# A nanobody against the endoribonuclease YbeY

The binder covers a surface of YbeY, from the Parcubacteria group, where a helix lies beside a stretch of β-sheet, presenting aromatic and aliphatic side chains bordered by charged ones.

Target sequence: MTPAYVSFFRRRFPAGLRAQLPRMIQVIPVSSARSQVLNRVYRGRSKATNVLSFRYGKEYGEIIICPEVIRRETHNAGLDARFQTARMVLHGMIHLSGLHHEESQGADGRTLRLEARLLDAARHSQRPRHTRIATPTRA

Starting nanobody (VHH): QLQLVESGGGLVQAGGSMRLSCAASGFISNLPFGWHRQAPGKQRELVAKITILGASTDDSVKGRFTISRDNTKNTVYLQMNSLKVEDTAVYYCAAAYFSGDDSRSYWGQGTQVTVSS

Folding the sequences together gives this model.
């Protein structure tokens, strides 16, 4: 489910931003405990509280999500968990494309329109097909 | 700002071993790091990475290459064993970019590894 969003969103990125994406992107689910460690270590620069992404040149990028946090947030807010997962993946991909105006509080209107458009497309598509998921090295 | 210098490359016979070093000019504790390589006429590829969650390697070098770090020396290493001619490439270390305010990775200049048959 989650990796299907990478393919779905990549196809729909504007060409300029799509060209900036890493060739391979993996979505890595982590436990709440591991998410806390990552947030503590790297958070000093994070613009989103629950999404971290790491870029390894043009070759590879990874988007770290925490399913436990997603479930808690959707329960508290009455939101669809699938939609919130898609939002986290999209947010991570925007960061990996180099678009970095979210911290400025005056986020570029183009960025906001892009996010809204791609999330809306994801709602209408409703069920992304299964795609490859990164195999956890610790499994 | 952060400067990386690779060393340890050179000529080695197939089946041999070599360790590359990536010395950093500053604090590297917990930074994500990767070792990349580019063979002539090929795309650059990530062959190993390390975060605080652990290390992993590309399938093409699985079981032969190991990435590690020594925070007291601000150095990241790539241990390469059972080298093959196909491992001939320029090797680069780079600090991984994370979702912060800067989209650039910090890169070294590269070190040549040549594996002869």
């Amino acid at each position: 489910m989650t990796p299907a969003y990478v393919s779905f969103f990549r196809r729909r990125f504007p060409a300029g931003l799509r060209a900036q994406l890493p060739r391979m992107i993996q979505v890595i689910p982590v436990s709440s405990a591991r998410s806390q460690v990552l947030n503590r270590v790297y958070r000093g620069r994070s613009k989103a509280t629950n999404v971290l992404s790491f870029r390894y040149g043009k070759e590879y990028g990874e988007i770290i999500i925490c399913p436990e946090v997603i479930r808690r947030e959707t329960h508290n807010a009455g939101l669809d968990a699938r939609f919130q997962t898609a939002r986290m993946v999209l947010h991570g991909m925007i960061h990996l494309s180099g678009l970095h105006h979210e911290e400025s509080q005056g986020a570029d209107g183009r960025t906001l329109r892009l996010e809204a458009r791609l999330l809306d497309a994801a709602r209408h598509s409703q069920r992304p097909r299964h795609t490859r998921i990164a195999t956890p090295t610790r499994a | 700002q952060l400067q990386l210098v690779e060393s340890g490359g050179g000529l080695v016979q197939a089946g041999g071993s070599m360790r590359l070093s990536c010395a950093a000019s500053g604090f590297i504790s917990n930074l994500p790091f990767g070792w990349h390589r580019q063979a002539p006429g090929k795309q650059r590829e990530l062959v190993a990475k390390i975060t605080i969650l652990g290390a992993s390697t590309d399938d093409s070098v699985k079981g032969r290459f190991t990435i590690s770090r020594d925070n007291t020396k601000n150095t990241v290493y790539l241990q390469m064993n059972s080298l093959k001619v196909e491992d001939t490439a320029v090797y680069y270390c780079a600090a991984a970019y994370f979702s912060g305010d800067d989209s650039r990775s910090y890169w070294g200049q590269g070190t040549q590894v040549t594996v002869s048959s």

Numbering is sequential along each chain, not by an antibody scheme, and every substitution is in the binder. All structures and outcomes here are computed predictions, untested by experiment.

## Mutant 1

With isoleucine in place of Lys49 in CDR2, predicted binding is far weaker than for the starting design. The lysine lies against target Tyr56 and Tyr60 and forms a salt bridge with target Glu62. The mutant has no reliable bound structure, plausibly because isoleucine lacks both the reach and the charge.

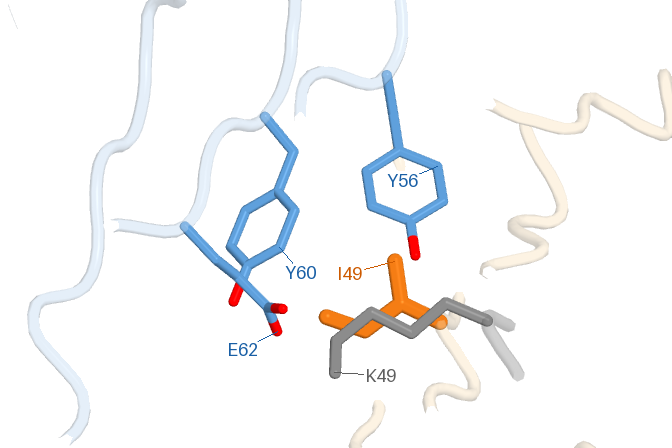
Isoleucine (orange) in place of Lys49 (gray), with target Tyr56, Tyr60 and Glu62 in blue. Each close-up shows one of several predicted models, with close polar atoms joined by dashes; only those that persist from model to model count as bonds in the text.

## Mutant 2

This mutant has valine in place of Gly34 in CDR1, and leucine, isoleucine and threonine in place of Tyr97, Phe98 and Ser99 in CDR3. It is dropped: modelled binding is much worse. Of the original four, only Phe98 makes firm contact, with target Phe54. Losing that aromatic pairing may matter, but no dependable complex emerges to show it.

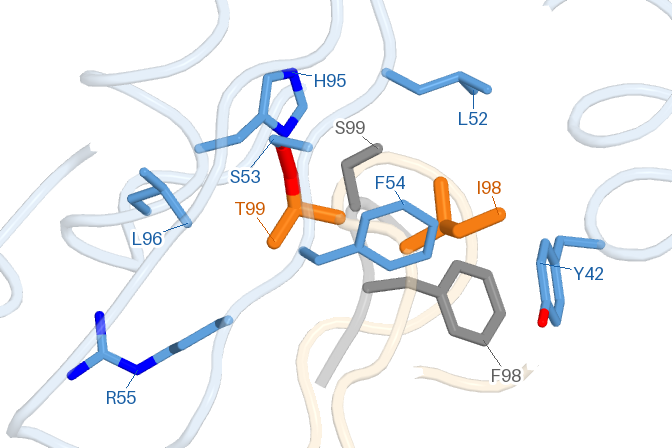
Isoleucine and threonine in place of Phe98 and Ser99, near target Tyr42, Phe54 and His95.

## Mutant 3

Leucine in place of Asn30, tyrosine in place of Thr51, leucine in place of Ser99 and glutamine in place of Gly100 bring a large predicted loss in complex formation. Asn30 originally touches target Val41 and makes a backbone hydrogen bond to target Tyr42; the others only graze the surface. The mutant cannot be placed reliably, perhaps because of added bulk.

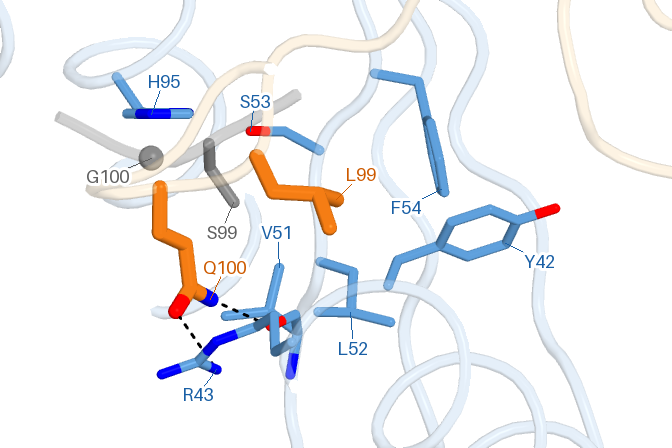
Leucine and glutamine in place of Ser99 and Gly100, near target Arg43, Phe54 and His95.

## Mutant 4

With isoleucine in place of both Pro32 in CDR1 and Asp102 in CDR3, the binder is predicted to associate far more readily. Ile32 meets the same target rings as proline: Tyr42, Phe54 and Tyr56. Ile102 reaches target Arg55, whereas aspartate had no steady partner.

The binder shifts, giving up the Asn30 contacts while its Thr51, Leu53 and Phe98 gain target Tyr42, Val37 and Arg43, respectively. Better nonpolar packing at either site could be responsible. Both substitutions are carried forward.

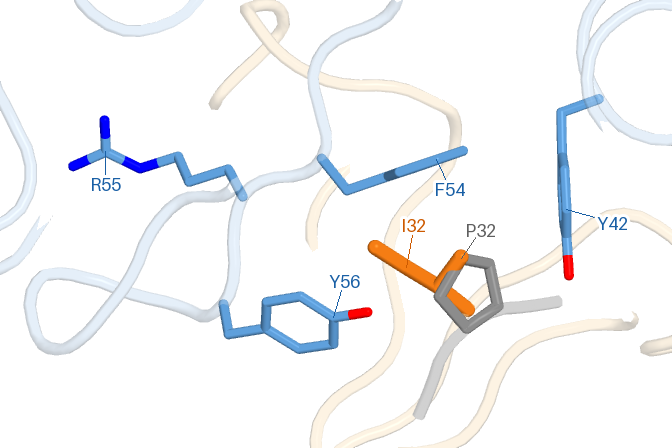
Isoleucine in place of Pro32, among target Tyr42, Phe54, Arg55 and Tyr56.

## Mutant 5

Once leucine stands in place of Ile32, binding is expected to fall sharply relative to the best design so far. Leucine keeps target Phe54 and Tyr56 but loses Tyr42. The binder moves, and despite some new contacts, its His36, Leu46 and Lys49 all leave target Tyr56. The aromatic cluster apparently prefers isoleucine's β-branched shape.

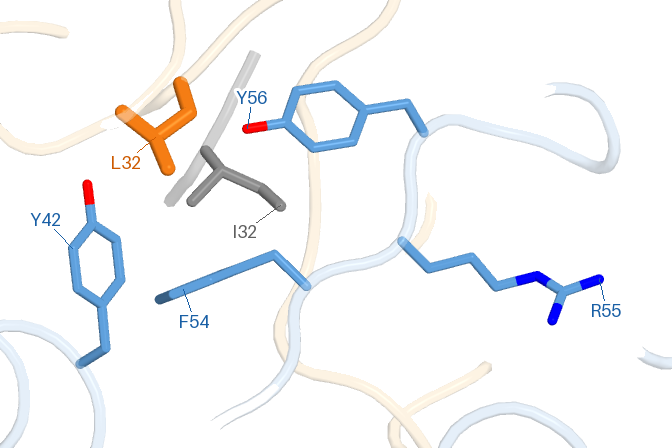
Leucine in place of Ile32, among target Tyr42, Phe54, Arg55 and Tyr56.

## Mutant 6

With leucine in place of Asn30 and asparagine in place of Gly100, the modelled nanobody seems to bind much less strongly. Residue 30 skims target Val41 and Tyr42 either way, and residue 100 stays in only marginal contact around target His95. These contacts do not explain the loss.

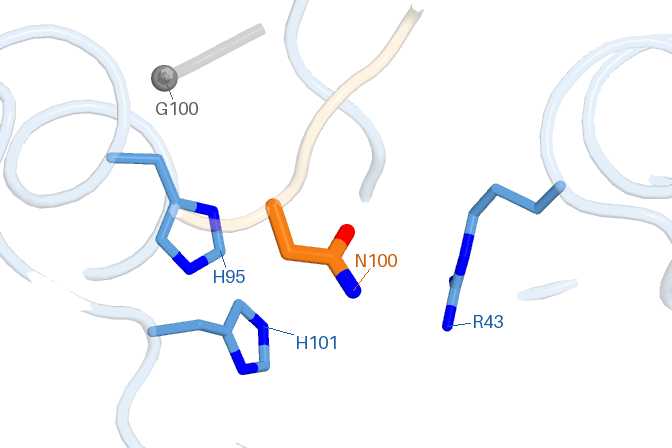
Asparagine in place of Gly100, with the old binder overlaid on the new pose, near target Arg43, His95 and His101.

## Mutant 7

Proline in place of Ile32, with glycine in place of Ala96 in CDR3, is discarded: predicted binding is far worse. Proline retains the aromatic partners and residue 96 remains peripheral. Binder Thr51 and Leu53 lose target Tyr42 and Val37, respectively, although other contacts form. This fits a preference for Ile32, but a more flexible CDR3 base could contribute.

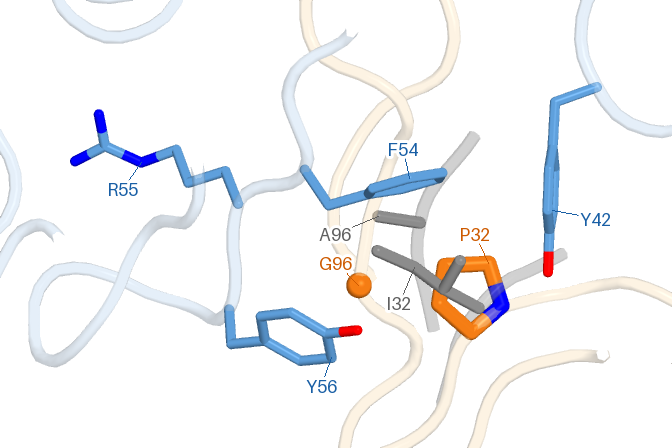
Proline and glycine in place of Ile32 and Ala96, with target Tyr42, Phe54, Arg55 and Tyr56.

## Mutant 8

For glutamine in place of Gly100 alone, the computed consequence is a loss in binding. Glycine only brushes target His95, while glutamine rests against it and adds a backbone hydrogen bond. The extra contacts do not account for the result; possibly the loop favors a conformation that glycine adopts more easily.

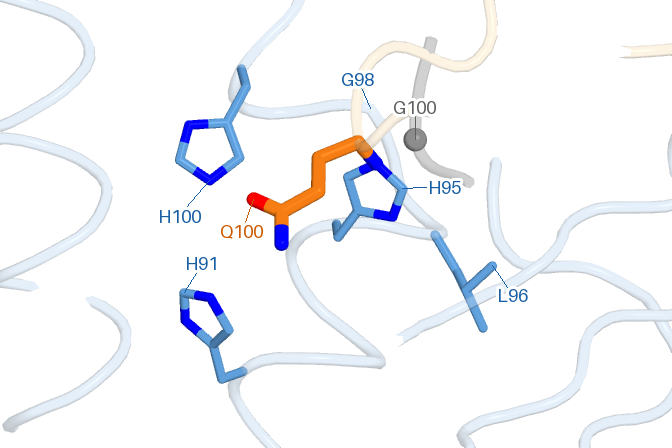
Glutamine in place of Gly100, near target His91, His95 and His100.

## Mutant 9

Carrying leucine in place of Ile32 and asparagine in place of Phe98, the binder is predicted to associate far less readily. No convincing bound arrangement appears. Leucine is already unfavorable alone, and asparagine removes the ring that lay against target Arg43 and Phe54, which may compound the damage.

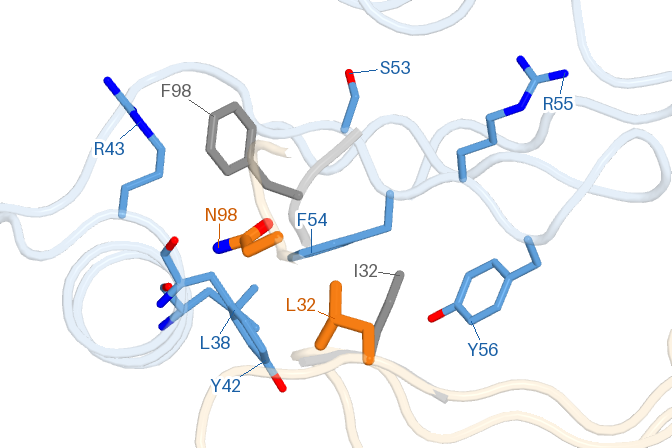
Leucine and asparagine in place of Ile32 and Phe98, overlaid on the earlier pose, with target Tyr42, Arg43, Phe54 and Tyr56.

## Mutant 10

With aspartate in place of Ile32 and asparagine in place of Gly100, binding is expected to decrease greatly. The binder's position becomes uncertain. Burying a carboxylate among target Tyr42, Phe54 and Tyr56 is probably costly, though the loss of the glycine may share the blame.

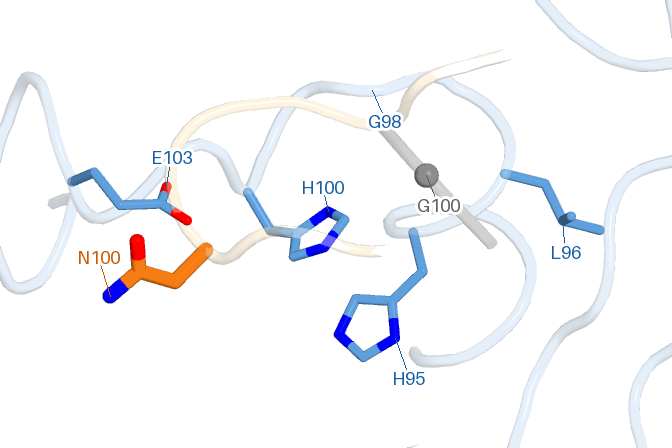
Asparagine in place of Gly100, overlaid on the earlier pose, near target His95, Gly98 and His100.

## Mutant 11

With glutamate in place of Ser105 in CDR3, the modelled nanobody seems to bind more strongly than the best design so far, mutant 4. Serine has no steady contact. Glutamate lies along target Arg55, forms a salt bridge with it and hydrogen-bonds to the backbone of target Gly57. Its length and charge likely suit this edge of the site, and it is kept.

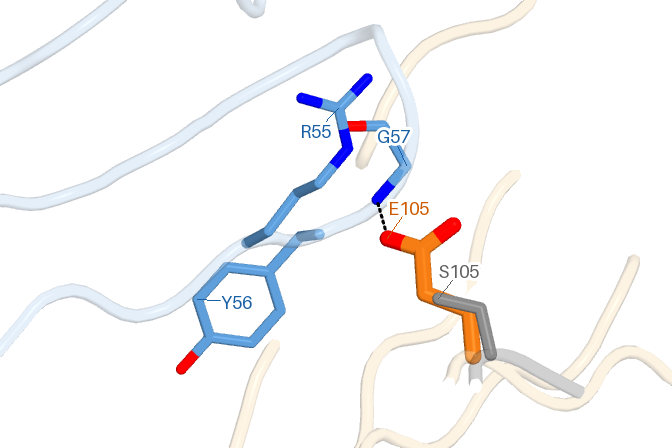
Glutamate in place of Ser105, with target Arg55, Tyr56 and Gly57.

## Mutant 12

Methionine in place of Ser29 in CDR1, with glutamine in place of Leu53 in CDR2, is set aside: computed binding is much worse. Ser29 hardly reaches target Val41, but Leu53 rests on Arg34 and Leu38 of the target helix. A polar amide may suit that patch poorly, although there is no trustworthy complex to inspect.

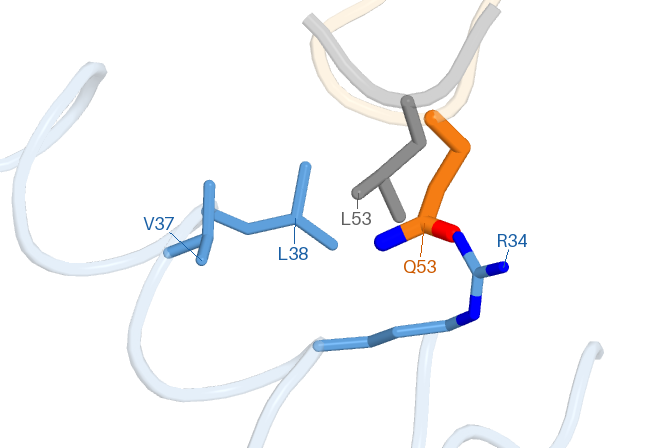
Glutamine in place of Leu53, overlaid on the earlier pose, with target Arg34, Val37 and Leu38.

## Mutant 13

Serine in place of Leu31 and glycine in place of Ala96 produce a large predicted loss in complex formation. The original residues only graze target Tyr42 and Arg55, respectively, so direct contacts hardly explain why no clear binding mode remains. These side chains may instead support CDR1 and CDR3 from within.

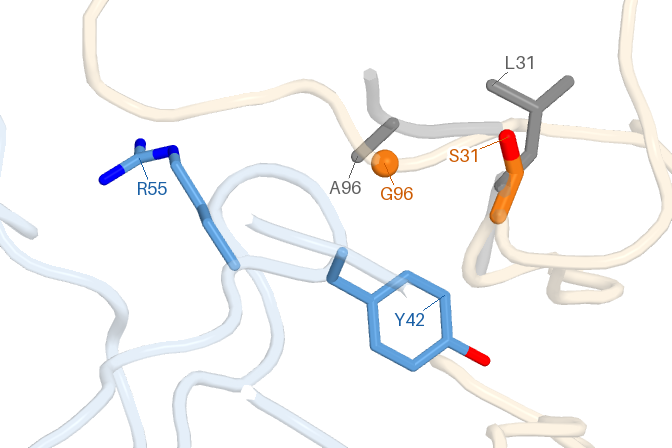
Serine and glycine in place of Leu31 and Ala96, overlaid on the earlier pose, with target Tyr42 and Arg55.

## Mutant 14

This mutant has asparagine in place of Thr51, valine in place of Ile52, and tyrosine in place of both Phe98 and Glu105. It is predicted to associate more readily than mutant 11.

In CDR2, Asn51 keeps target Tyr42 but loses Phe54, while Val52 preserves isoleucine's helix contacts and adds target Leu38. Tyr98 retains target Tyr42, Arg43 and Phe54, adds Leu52 and His95, and hydrogen-bonds to the target Ser53 backbone, presumably through its hydroxyl. Tyr105 trades glutamate's salt bridge and hydrogen bond for packing against target Tyr56 and Gly57. Binder Leu31 and Gly100 also gain backbone hydrogen bonds. No substitution can be credited alone, and all four are carried forward.

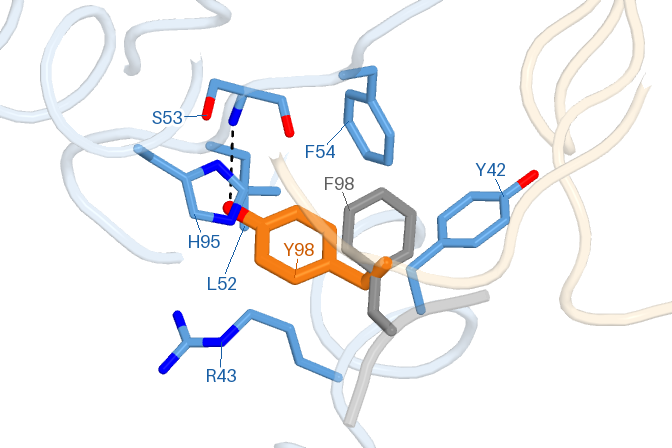
Tyrosine in place of Phe98, with target Tyr42, Arg43, Leu52, Ser53, Phe54 and His95.

## Mutant 15

With alanine in place of Leu31, leucine in place of Ile32, histidine in place of Asn51 and glutamate in place of Ile102, binding is expected to drop steeply. Residues 32 and 51 keep their partners, but Ala31 loses the backbone hydrogen bond to target Tyr42. Glu102 abandons isoleucine's contacts with target Arg55, Gly57 and Lys58, forming no salt bridge despite the positive charges there. These losses may add to the cost of leucine at 32.

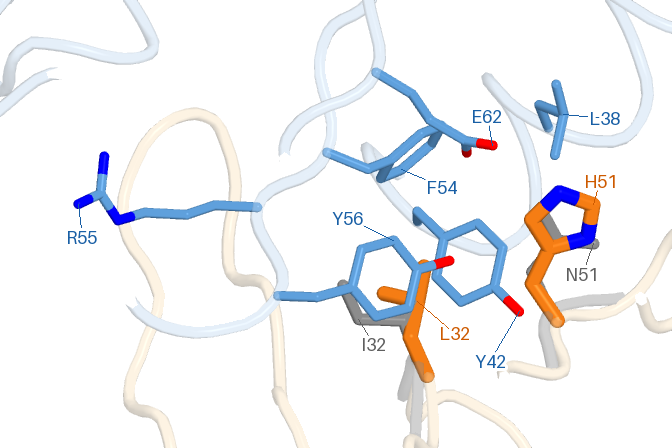
Leucine and histidine in place of Ile32 and Asn51, with target Tyr42, Phe54 and Tyr56.

## Mutant 16

With isoleucine in place of Ser29, predicted binding is about as strong as for the best design so far. Either side chain merely skims target Val41, so the added nonpolar surface probably finds little to cover. Binder Val52 loses target Leu38 without evident cost. Serine stays.

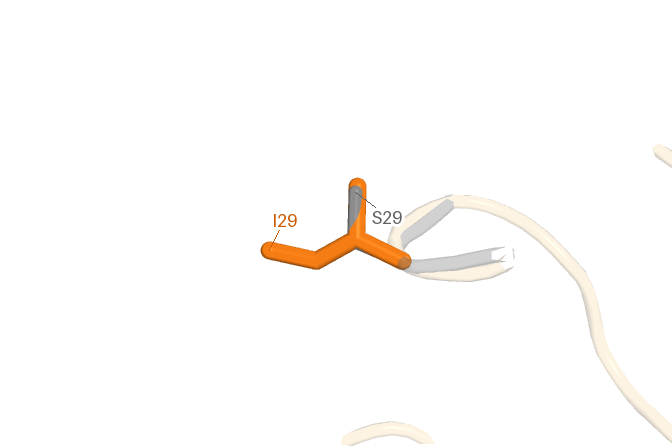
Isoleucine in place of Ser29, with no target residue close enough to draw.

## What this target wants

The best design overall is mutant 14, predicted to bind far better than the start, with a confidently modelled interface. Its new residues are Ile32, Asn51, Val52, Tyr98, Ile102 and Tyr105.

Final sequence: QLQLVESGGGLVQAGGSMRLSCAASGFISNLIFGWHRQAPGKQRELVAKINVLGASTDDSVKGRFTISRDNTKNTVYLQMNSLKVEDTAVYYCAAAYYSGDISRYYWGQGTQVTVSS

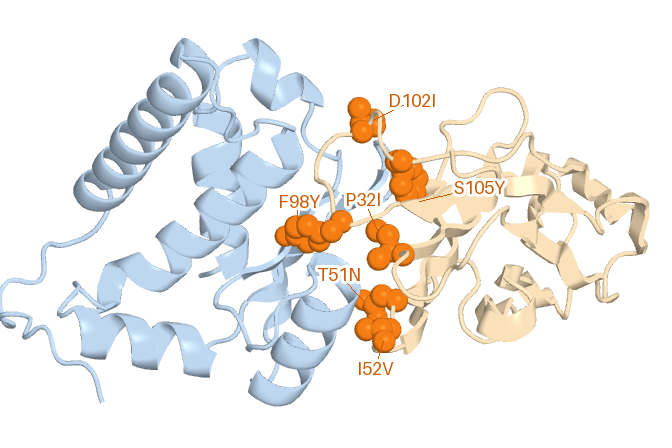
The final complex, with the target pale blue, the binder pale orange and side chains that differ from the start as orange spheres.

The predictions favor a binder that closely covers target Tyr42, Phe54 and Tyr56, using isoleucine at 32 and an aromatic ring at 98. Aliphatic side chains at binder positions 52 and 53 cover the helix. Binder Lys49 pairs with target Glu62, while framework His36 and Arg44, never varied, engage target Glu59. Around target Arg55 to Lys58, the favored designs carry isoleucine at 102 and a side chain at 105 long enough to reach, either glutamate or tyrosine.

The predictions argue against isoleucine at 49, leucine at 32 and glutamine in place of Gly100, each unfavorable alone. Less directly, they discourage polar replacements at 31, 32 and 53, losing the ring at 98, and glycine at 96. Shape and loop support appear to matter as much as added contacts.